Student: How does a small protein grip a site where greasy side chains lie among charged ones? The target is an SRPBCC family protein from Bacteroidota, possibly just one domain of it, and the binder is a 76-residue minibinder.

Target sequence: MNHAVIHITWIMLILAGCEHPSADQKKITTGTMTYPVKNISVSINRPADEVYQFASRAENFPKWVAFVRSISKQGDLWIGKTDQGDIQIKWPAPNAFGILDHEVTLANGQTVNNPMRVIANNKGCEFVFTLFWMPGRTQAEFEEDAKLVAADLQTLKETMERSE

Starting binder: MFQAVYSIDPLKRRAQFRKDMKRSLGIPTDTPEGREEFKMDAGRVLRIIRALGDEELYEEFKREVEKRLEEIRRKQ

Modelled complex:
């Protein structure tokens, strides 16, 4: 009973324990220098530039990212409010390449790089998020992270395809 | 950025979902700002529940949300 409760609070314990992966952890994957990854994407039946313009405005994050309840700018950073505390988001400068790679600092101080971008595909586009399996995450946690990313991308797709 | 924050224990996860549902249904809707907050929060909670595979609870909450949206529409 009480041991399961320890399990519940425990993103913080996992994060604290994983700053220095062991040599055995480097052998978990076939490519020893990389963490396992899922590239998650959706096809959107809207022009790439239109999707980029919407998604590149950090103010729109709460409209499609379920984890972020609200967002506000503080200096050069964006502050996202979540059920698990405030996060800091270093949002990329506008660019002509559809790049939306951004860095998130979680409430516990851990920083995560999130590669994300819009790629033109004929008259529509692909919206792509690269999810890394970071040290300290169980397989079940990583798979659930992937489900939540996929659901957010689906929300973005639905939002863009509705808003004519 | 989408780190899982829900327990992988199904009973504890469902208990957390029920807390989120109750919080969402408690958002006052007598102002336009409150109605928008409710729609956004309820939508967020529904998406999380479904993404994490609790279809029974998803349908339960969806019915409650639809009931509340109908009440809002009648009052406008």

Tutor: It has to cover nonpolar surface without stranding charges away from water. The target offers Phe67 and Leu148 alongside acidic Asp83, Glu144 and Asp145 and basic Arg69, and the binder meets them with its N-terminal loop and first two helices. Every structure and binding outcome here is computed, and none is measured.

Student: Is the binder mutation Leu52Ala predicted to be deleterious to binding?

Tutor: Yes, severely. Leu52, in helix 2, rests against target Glu144 and Leu148. With alanine, no reliable bound arrangement emerges, suggesting that the larger side chain is an anchor. The start remains the working design.

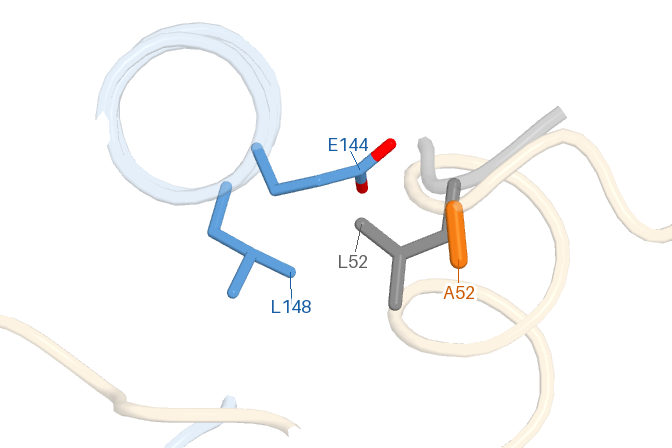
Leu52Ala near target Glu144 and Leu148, with the old side chain gray, the new one orange and target residues blue. Dashes in these pictures mark polar contacts in a single prediction; the text counts only contacts that most of the models share.

Student: Does Ser7Trp gain or lose predicted affinity?

Tutor: Neither, and it is not kept. Ser7, in the loop, has no consistent target contact, and tryptophan only grazes target Glu141 and Glu144, probably burying little of its ring.

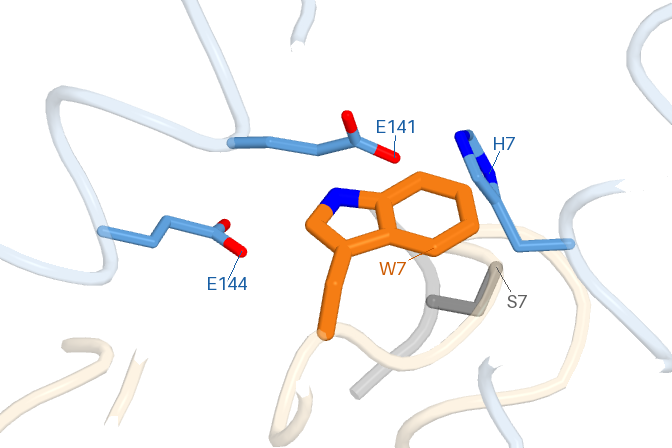
Ser7Trp with target His7, Glu141 and Glu144, the old binder overlaid on the new pose.

Student: Is Ile48Leu a help, a hindrance or neither in the predictions?

Tutor: A help, and it enters the working design. In helix 2, isoleucine touches target Ala66 and Leu148, while leucine keeps only Ala66. Contacts don't explain the gain, though leucine generally suits helices better.

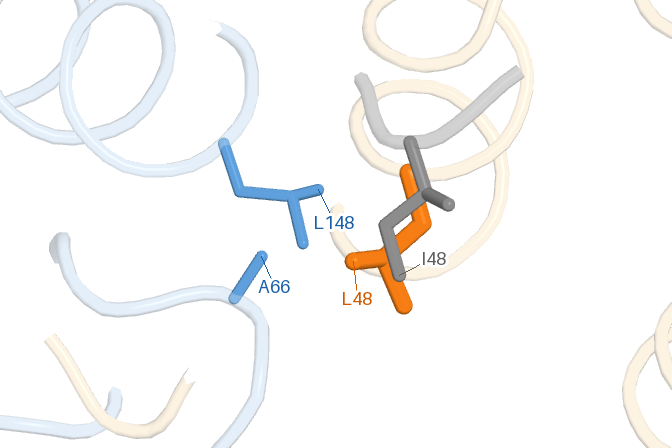
Ile48Leu with target Ala66 and Leu148.

Student: Does Gly26Ser do anything to modelled binding?

Tutor: Not really, so glycine stays. Neither residue at this helix 1 position holds a contact with the target.

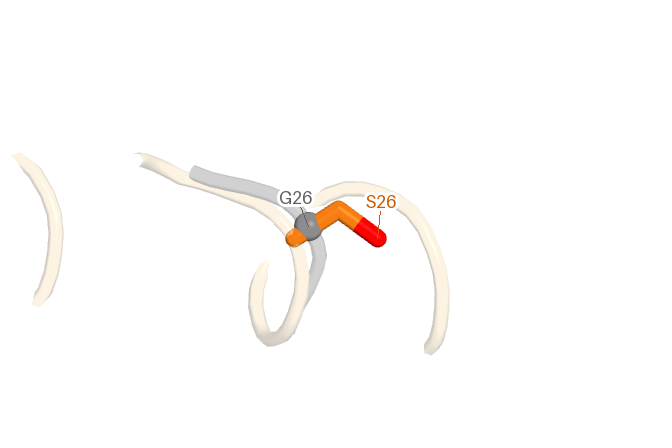
Gly26Ser, with no target residue close enough to draw.

Student: Is Leu52Ser expected to be deleterious?

Tutor: Yes, and it is dropped. Serine loses target Leu148 and only brushes Glu144. Like alanine, it seems too short to cover the surface that leucine does.

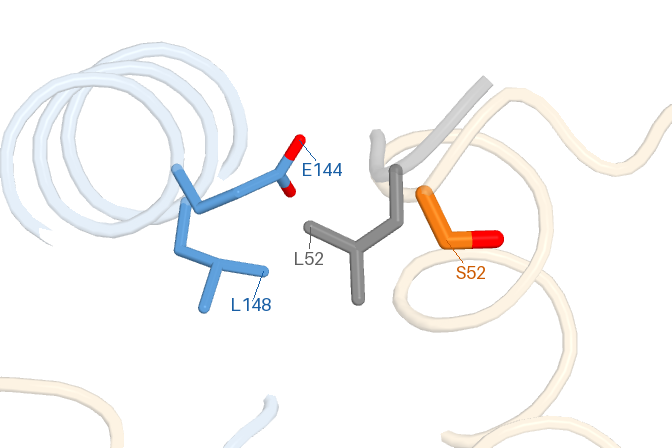
Leu52Ser with target Glu144 and Leu148.

Student: Does Ile8Val + Arg13Gln gain or lose computed affinity?

Tutor: It gains, and both mutations are kept. In the loop, Val8 retains isoleucine's contact with target Ala140 and adds Glu141. In helix 1, Gln13 replaces arginine's salt bridge to target Glu144 with a hydrogen bond. Either mutation could be responsible.

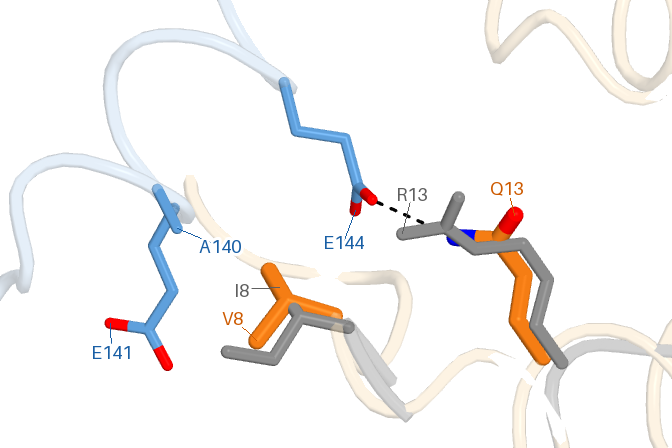
Ile8Val + Arg13Gln with target Ala140, Glu141 and Glu144.

Student: What is the predicted verdict on Phe2Ile?

Tutor: Neither help nor hindrance, so Phe2 stays. In the loop, phenylalanine lies against target Val65 and Phe67, whereas isoleucine meets Phe61, Phe67, Ile87 and Val104. Neighbouring binder residues trade contacts too. This greasy patch apparently accepts either hydrophobic shape.

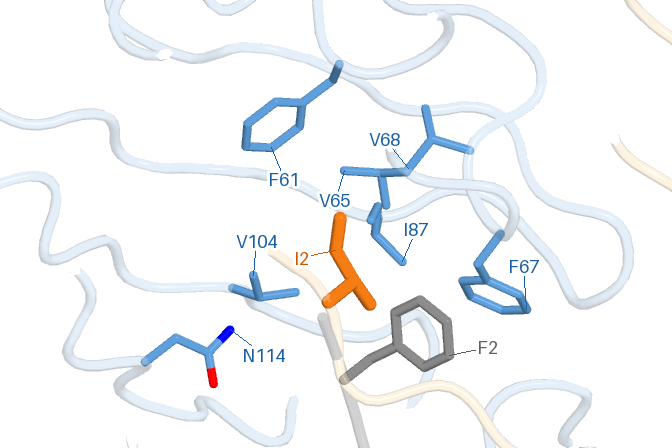
Phe2Ile with target Phe61, Val65, Phe67, Ile87 and Val104.

Student: Does Asp20Ala + Met40Gln + Glu64Leu do anything to predicted binding?

Tutor: Yes, it strengthens it, and all three join the working design. Asp20, in helix 1, presses against the target's like-charged Asp83. Alanine hardly reaches that residue, and binder Tyr6 now hydrogen-bonds to it. Positions 40 and 64, in helices 2 and 3, make no lasting target contact before or after. Relief of repulsion is plausible, but this design alone cannot assign credit.

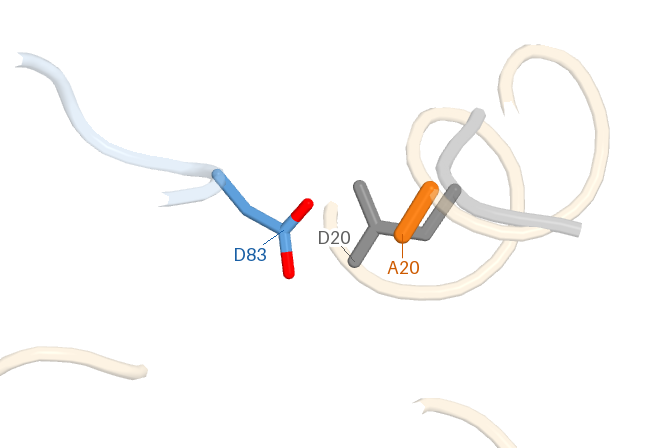
Asp20Ala with target Asp83.

Student: Is Tyr6Ala + Ser7Asn + Arg23Ala deleterious in the model?

Tutor: Yes, strongly, and none is kept. In the loop, Ala6 loses tyrosine's contact with target Phe67 and hydrogen bond to Asp83, settling instead by Glu144 and Asp145 with backbone hydrogen bonds to Arg137 and Asp145. In helix 1, Ala23 gives up a salt bridge to target Asp83, leaving a backbone hydrogen bond to Arg69. Asn7, like serine, just skims target Glu144. Stripping partners from Asp83 may be the cost, though the mutations aren't separated.

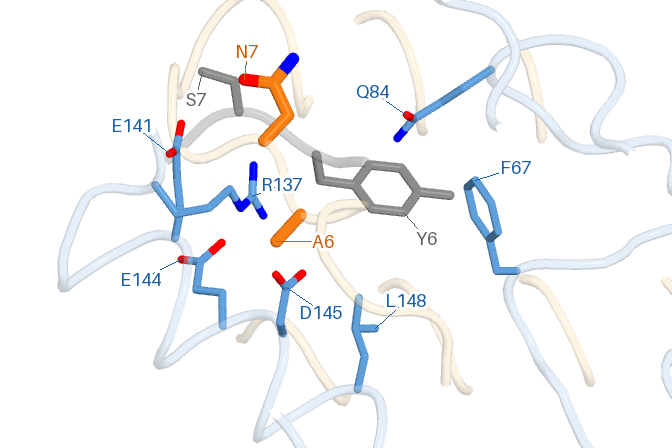
Tyr6Ala + Ser7Asn with target Phe67, Arg137, Glu144 and Asp145.

Student: Does Gln3Met + Ser7Ile + Leu52Ala gain or lose predicted affinity?

Tutor: It loses a great deal and is discarded. In the loop, Met3 touches target Val112 as glutamine does, and Ile7 loses serine's faint contact with Glu144. Ala52 lets go of target Leu148 and scarcely reaches Glu144. Leu52Ala is the likeliest cause, given its effect alone.

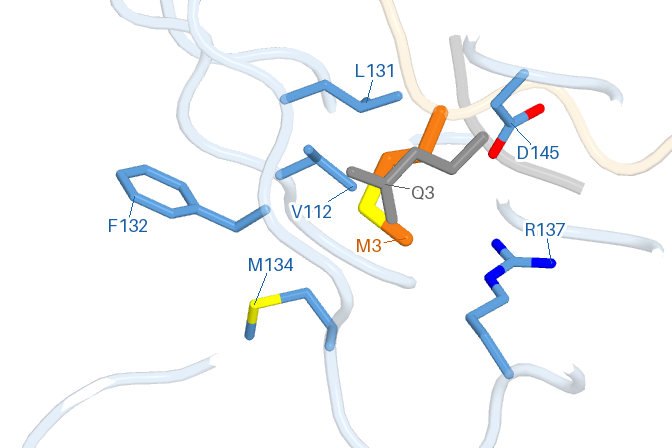
Gln3Met with target Val112, Leu131, Met134 and Arg137.

Student: What do the predictions make of Tyr6Trp + Leu48Trp?

Tutor: A major hindrance, so neither stays. Trp6 loses tyrosine's hold on target Phe67 and Asp83, only grazing Gln84 and Leu148. Trp48 leaves target Ala66 for Phe67, Asp83 and Leu148. It may be intruding on the space that Tyr6 uses, but either mutation could do the damage.

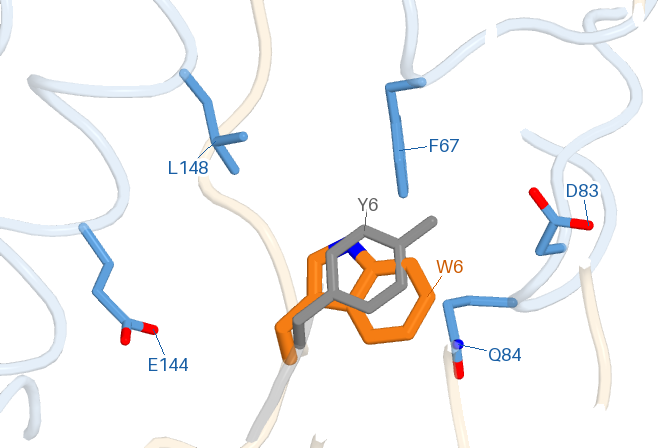
Tyr6Trp with target Phe67, Asp83, Gln84 and Leu148.

Student: Does Gln3Met alone do anything to computed binding?

Tutor: Not really, and Gln3 stays. Both side chains lean on target Val112. That further implicates Leu52Ala in the earlier triple mutant.

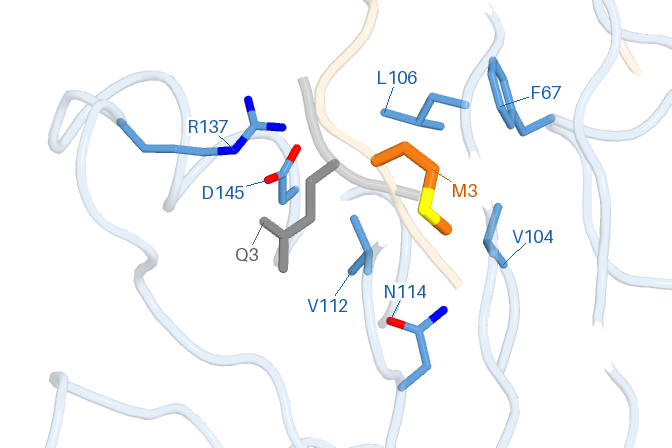
Gln3Met with target Val112, Asn114 and Arg137.

Student: Is Arg44Gln + Ala51Ile predicted to be deleterious?

Tutor: Yes, heavily, and both are dropped. Arg44, in helix 2, lies along target Ala66 and Arg69, hydrogen-bonds to the Ala66 backbone and forms a salt bridge with Asp83. Glutamine keeps only glancing contacts. In the same helix, Ile51 fits more closely than alanine against target Lys147, Leu148 and Ala151. I suspect the loss of arginine, though isoleucine may contribute.

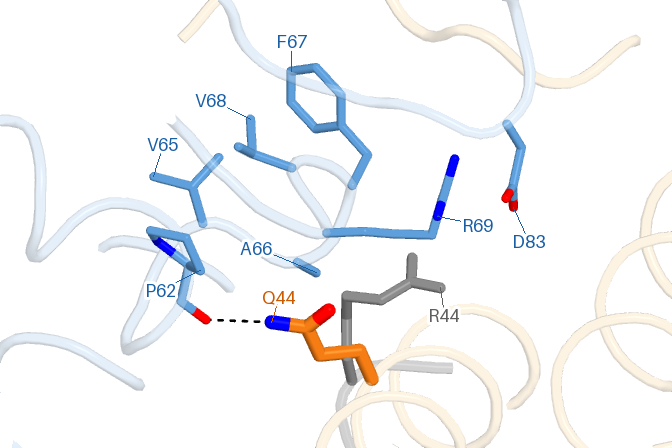
Arg44Gln with target Ala66, Arg69 and Asp83.

Student: Does Arg44Glu gain or lose modelled affinity?

Tutor: It loses badly, with no dependable pose, so Arg44 stays. Glutamate can neither donate that hydrogen bond nor pair with target Asp83. With the glutamine result, this suggests that arginine's reach and charge matter despite the target's nearby Arg69.

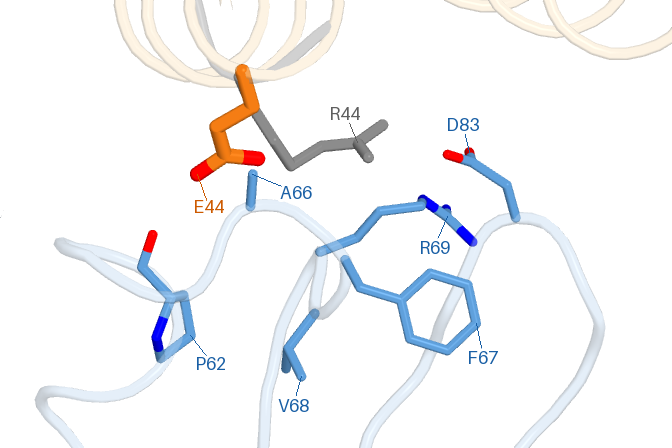
Arg44Glu overlaid on the earlier design's pose, with target Ala66, Arg69 and Asp83.

Student: Is Arg47Gln + Leu48Tyr expected to help, hinder or do neither?

Tutor: It hinders greatly and is set aside. In helix 2, Arg47 rests on target Thr155, while glutamine hydrogen-bonds to Thr155 and the Ala151 backbone. Tyr48 keeps target Ala66 and adds Phe67, Leu148 and a hydrogen bond to Asp152. But the binder shifts, Tyr6 loses target Phe67 and Asp83, and Arg44 loses its backbone partner. The new contacts seem to displace more valuable ones.

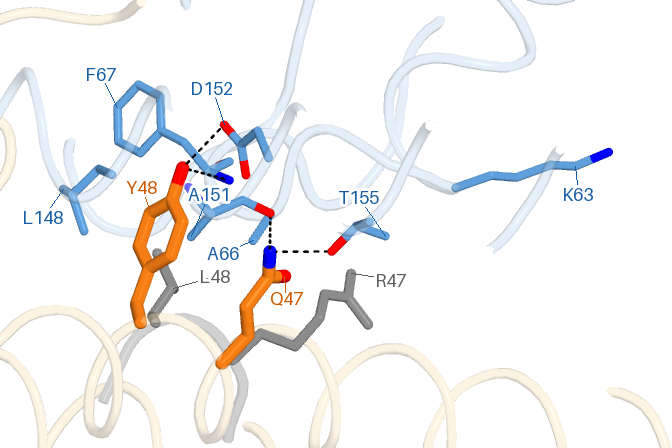
Arg47Gln + Leu48Tyr with target Ala66, Phe67, Leu148, Ala151, Asp152 and Thr155.

Student: Does Val5Lys do anything to predicted binding?

Tutor: Yes, it strengthens it and is carried forward. In the loop, valine contacts target Phe67. Lysine keeps that contact and adds Leu148, a backbone hydrogen bond to Gln84 and a salt bridge to Asp145. Its hydrocarbon stem and charged tip probably suit this mixed surface.

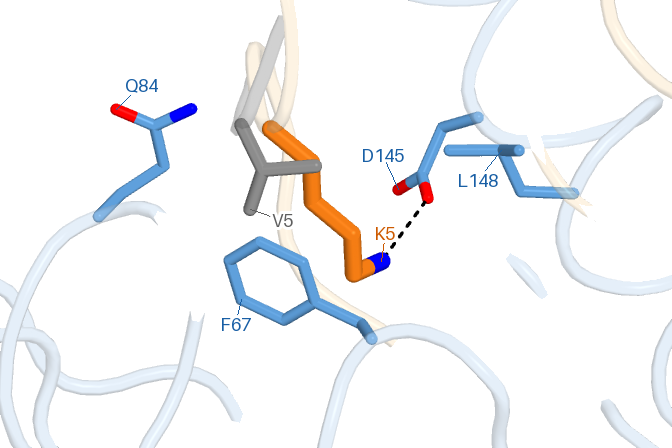
Val5Lys with target Phe67, Gln84, Asp145 and Leu148.

Student: Is Ala20Asp deleterious to computed binding?

Tutor: Yes, so alanine stays. Aspartate again crowds target Asp83, and binder Lys5 loses target Phe67 and Asp145. This reversal isolates position 20 and supports charge repulsion as the explanation.

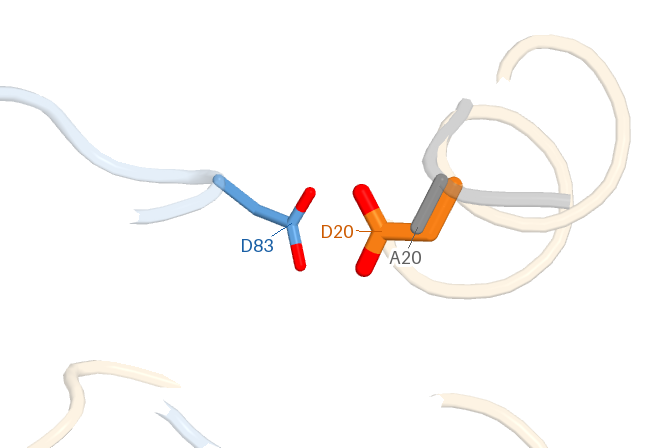
Ala20Asp with target Asp83.

Student: Does Val8Ile + Arg47Tyr gain or lose predicted affinity?

Tutor: It loses heavily, and neither is kept. Ile8 retains target Ala140 and Glu141 but drops Glu144, which valine touches in the working design. Tyr47 trades arginine's packing against target Thr155 for hydrogen bonds to it and the Ala151 backbone. Binder Lys5 loses its salt bridge, and Tyr6 loses contacts too. The loop appears unsettled, but the blame can't be divided.

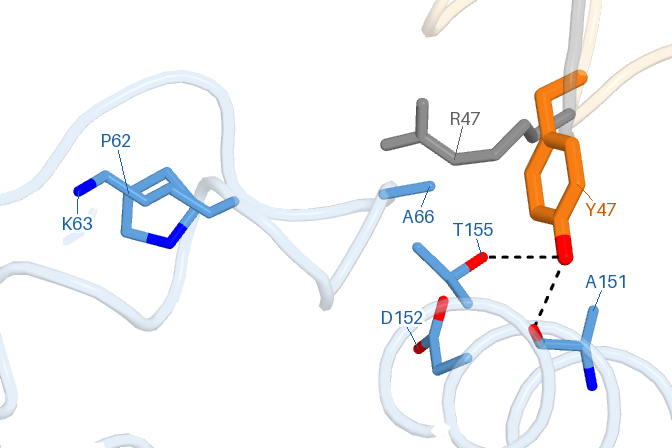
Arg47Tyr with target Ala151, Asp152 and Thr155.

Student: And the modelled verdict on Val8Arg?

Tutor: A large hindrance, so Val8 stays. Arginine forms a salt bridge with target Glu141 but abandons Ala140 and Glu144. The binder shifts, and Lys5 loses target Phe67 and Asp145. A compact side chain probably seats the loop better.

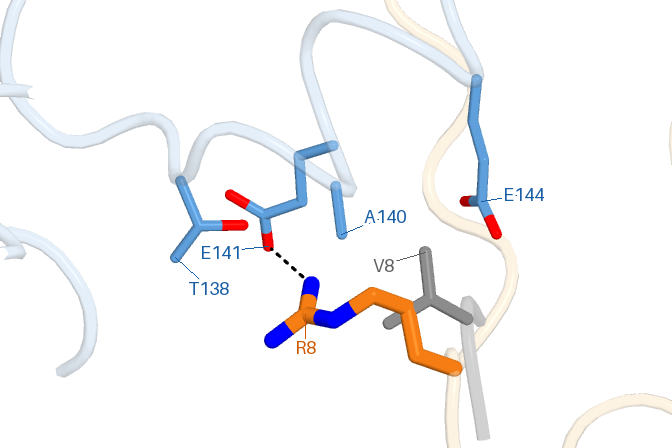
Val8Arg with target Ala140, Glu141 and Glu144.

Student: Which design comes out best?

Tutor: The one carrying Val5Lys + Ile8Val + Arg13Gln + Asp20Ala + Met40Gln + Ile48Leu + Glu64Leu. It is predicted to bind far better than the start, with a confidently modelled interface.

Final binder: MFQAKYSVDPLKQRAQFRKAMKRSLGIPTDTPEGREEFKQDAGRVLRLIRALGDEELYEEFKRLVEKRLEEIRRKQ

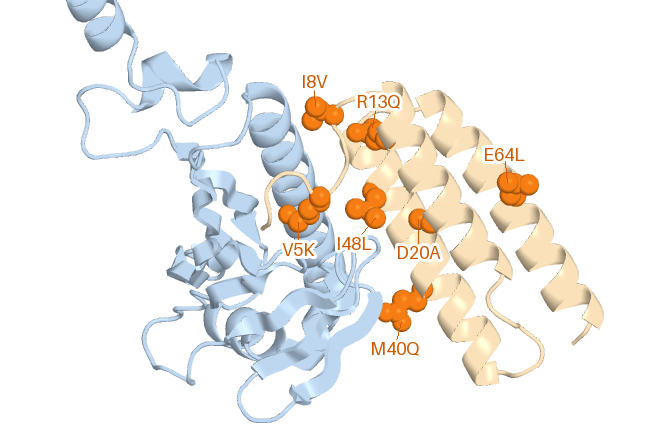
The whole final complex, with the target pale blue, the binder pale orange and side chains that differ from the start as orange spheres.

Student: So what does this target want from a binder?

Tutor: In helix 2, the predictions favor Leu52 against target Glu144 and Leu148, Leu48 against Ala66, and Arg44 reaching the Ala66 backbone and Asp83. In the loop, they favor a hydrophobic residue at position 2, Lys5 spanning target Phe67 and Asp145, and compact Val8 beside Ala140. Near target Asp83, they favor small, uncharged Ala20. Binder Tyr6, Gln13, Arg23 and Arg47 look worth keeping, though they are only changed in combinations.

They disfavor short side chains at binder position 52, acids at 20 or 44, arginine at 8 and, less certainly, large aromatics at 48. Above all, they disfavor buying a new hydrogen bond or salt bridge at the cost of the loop's hold on target Phe67, Asp83 and Asp145.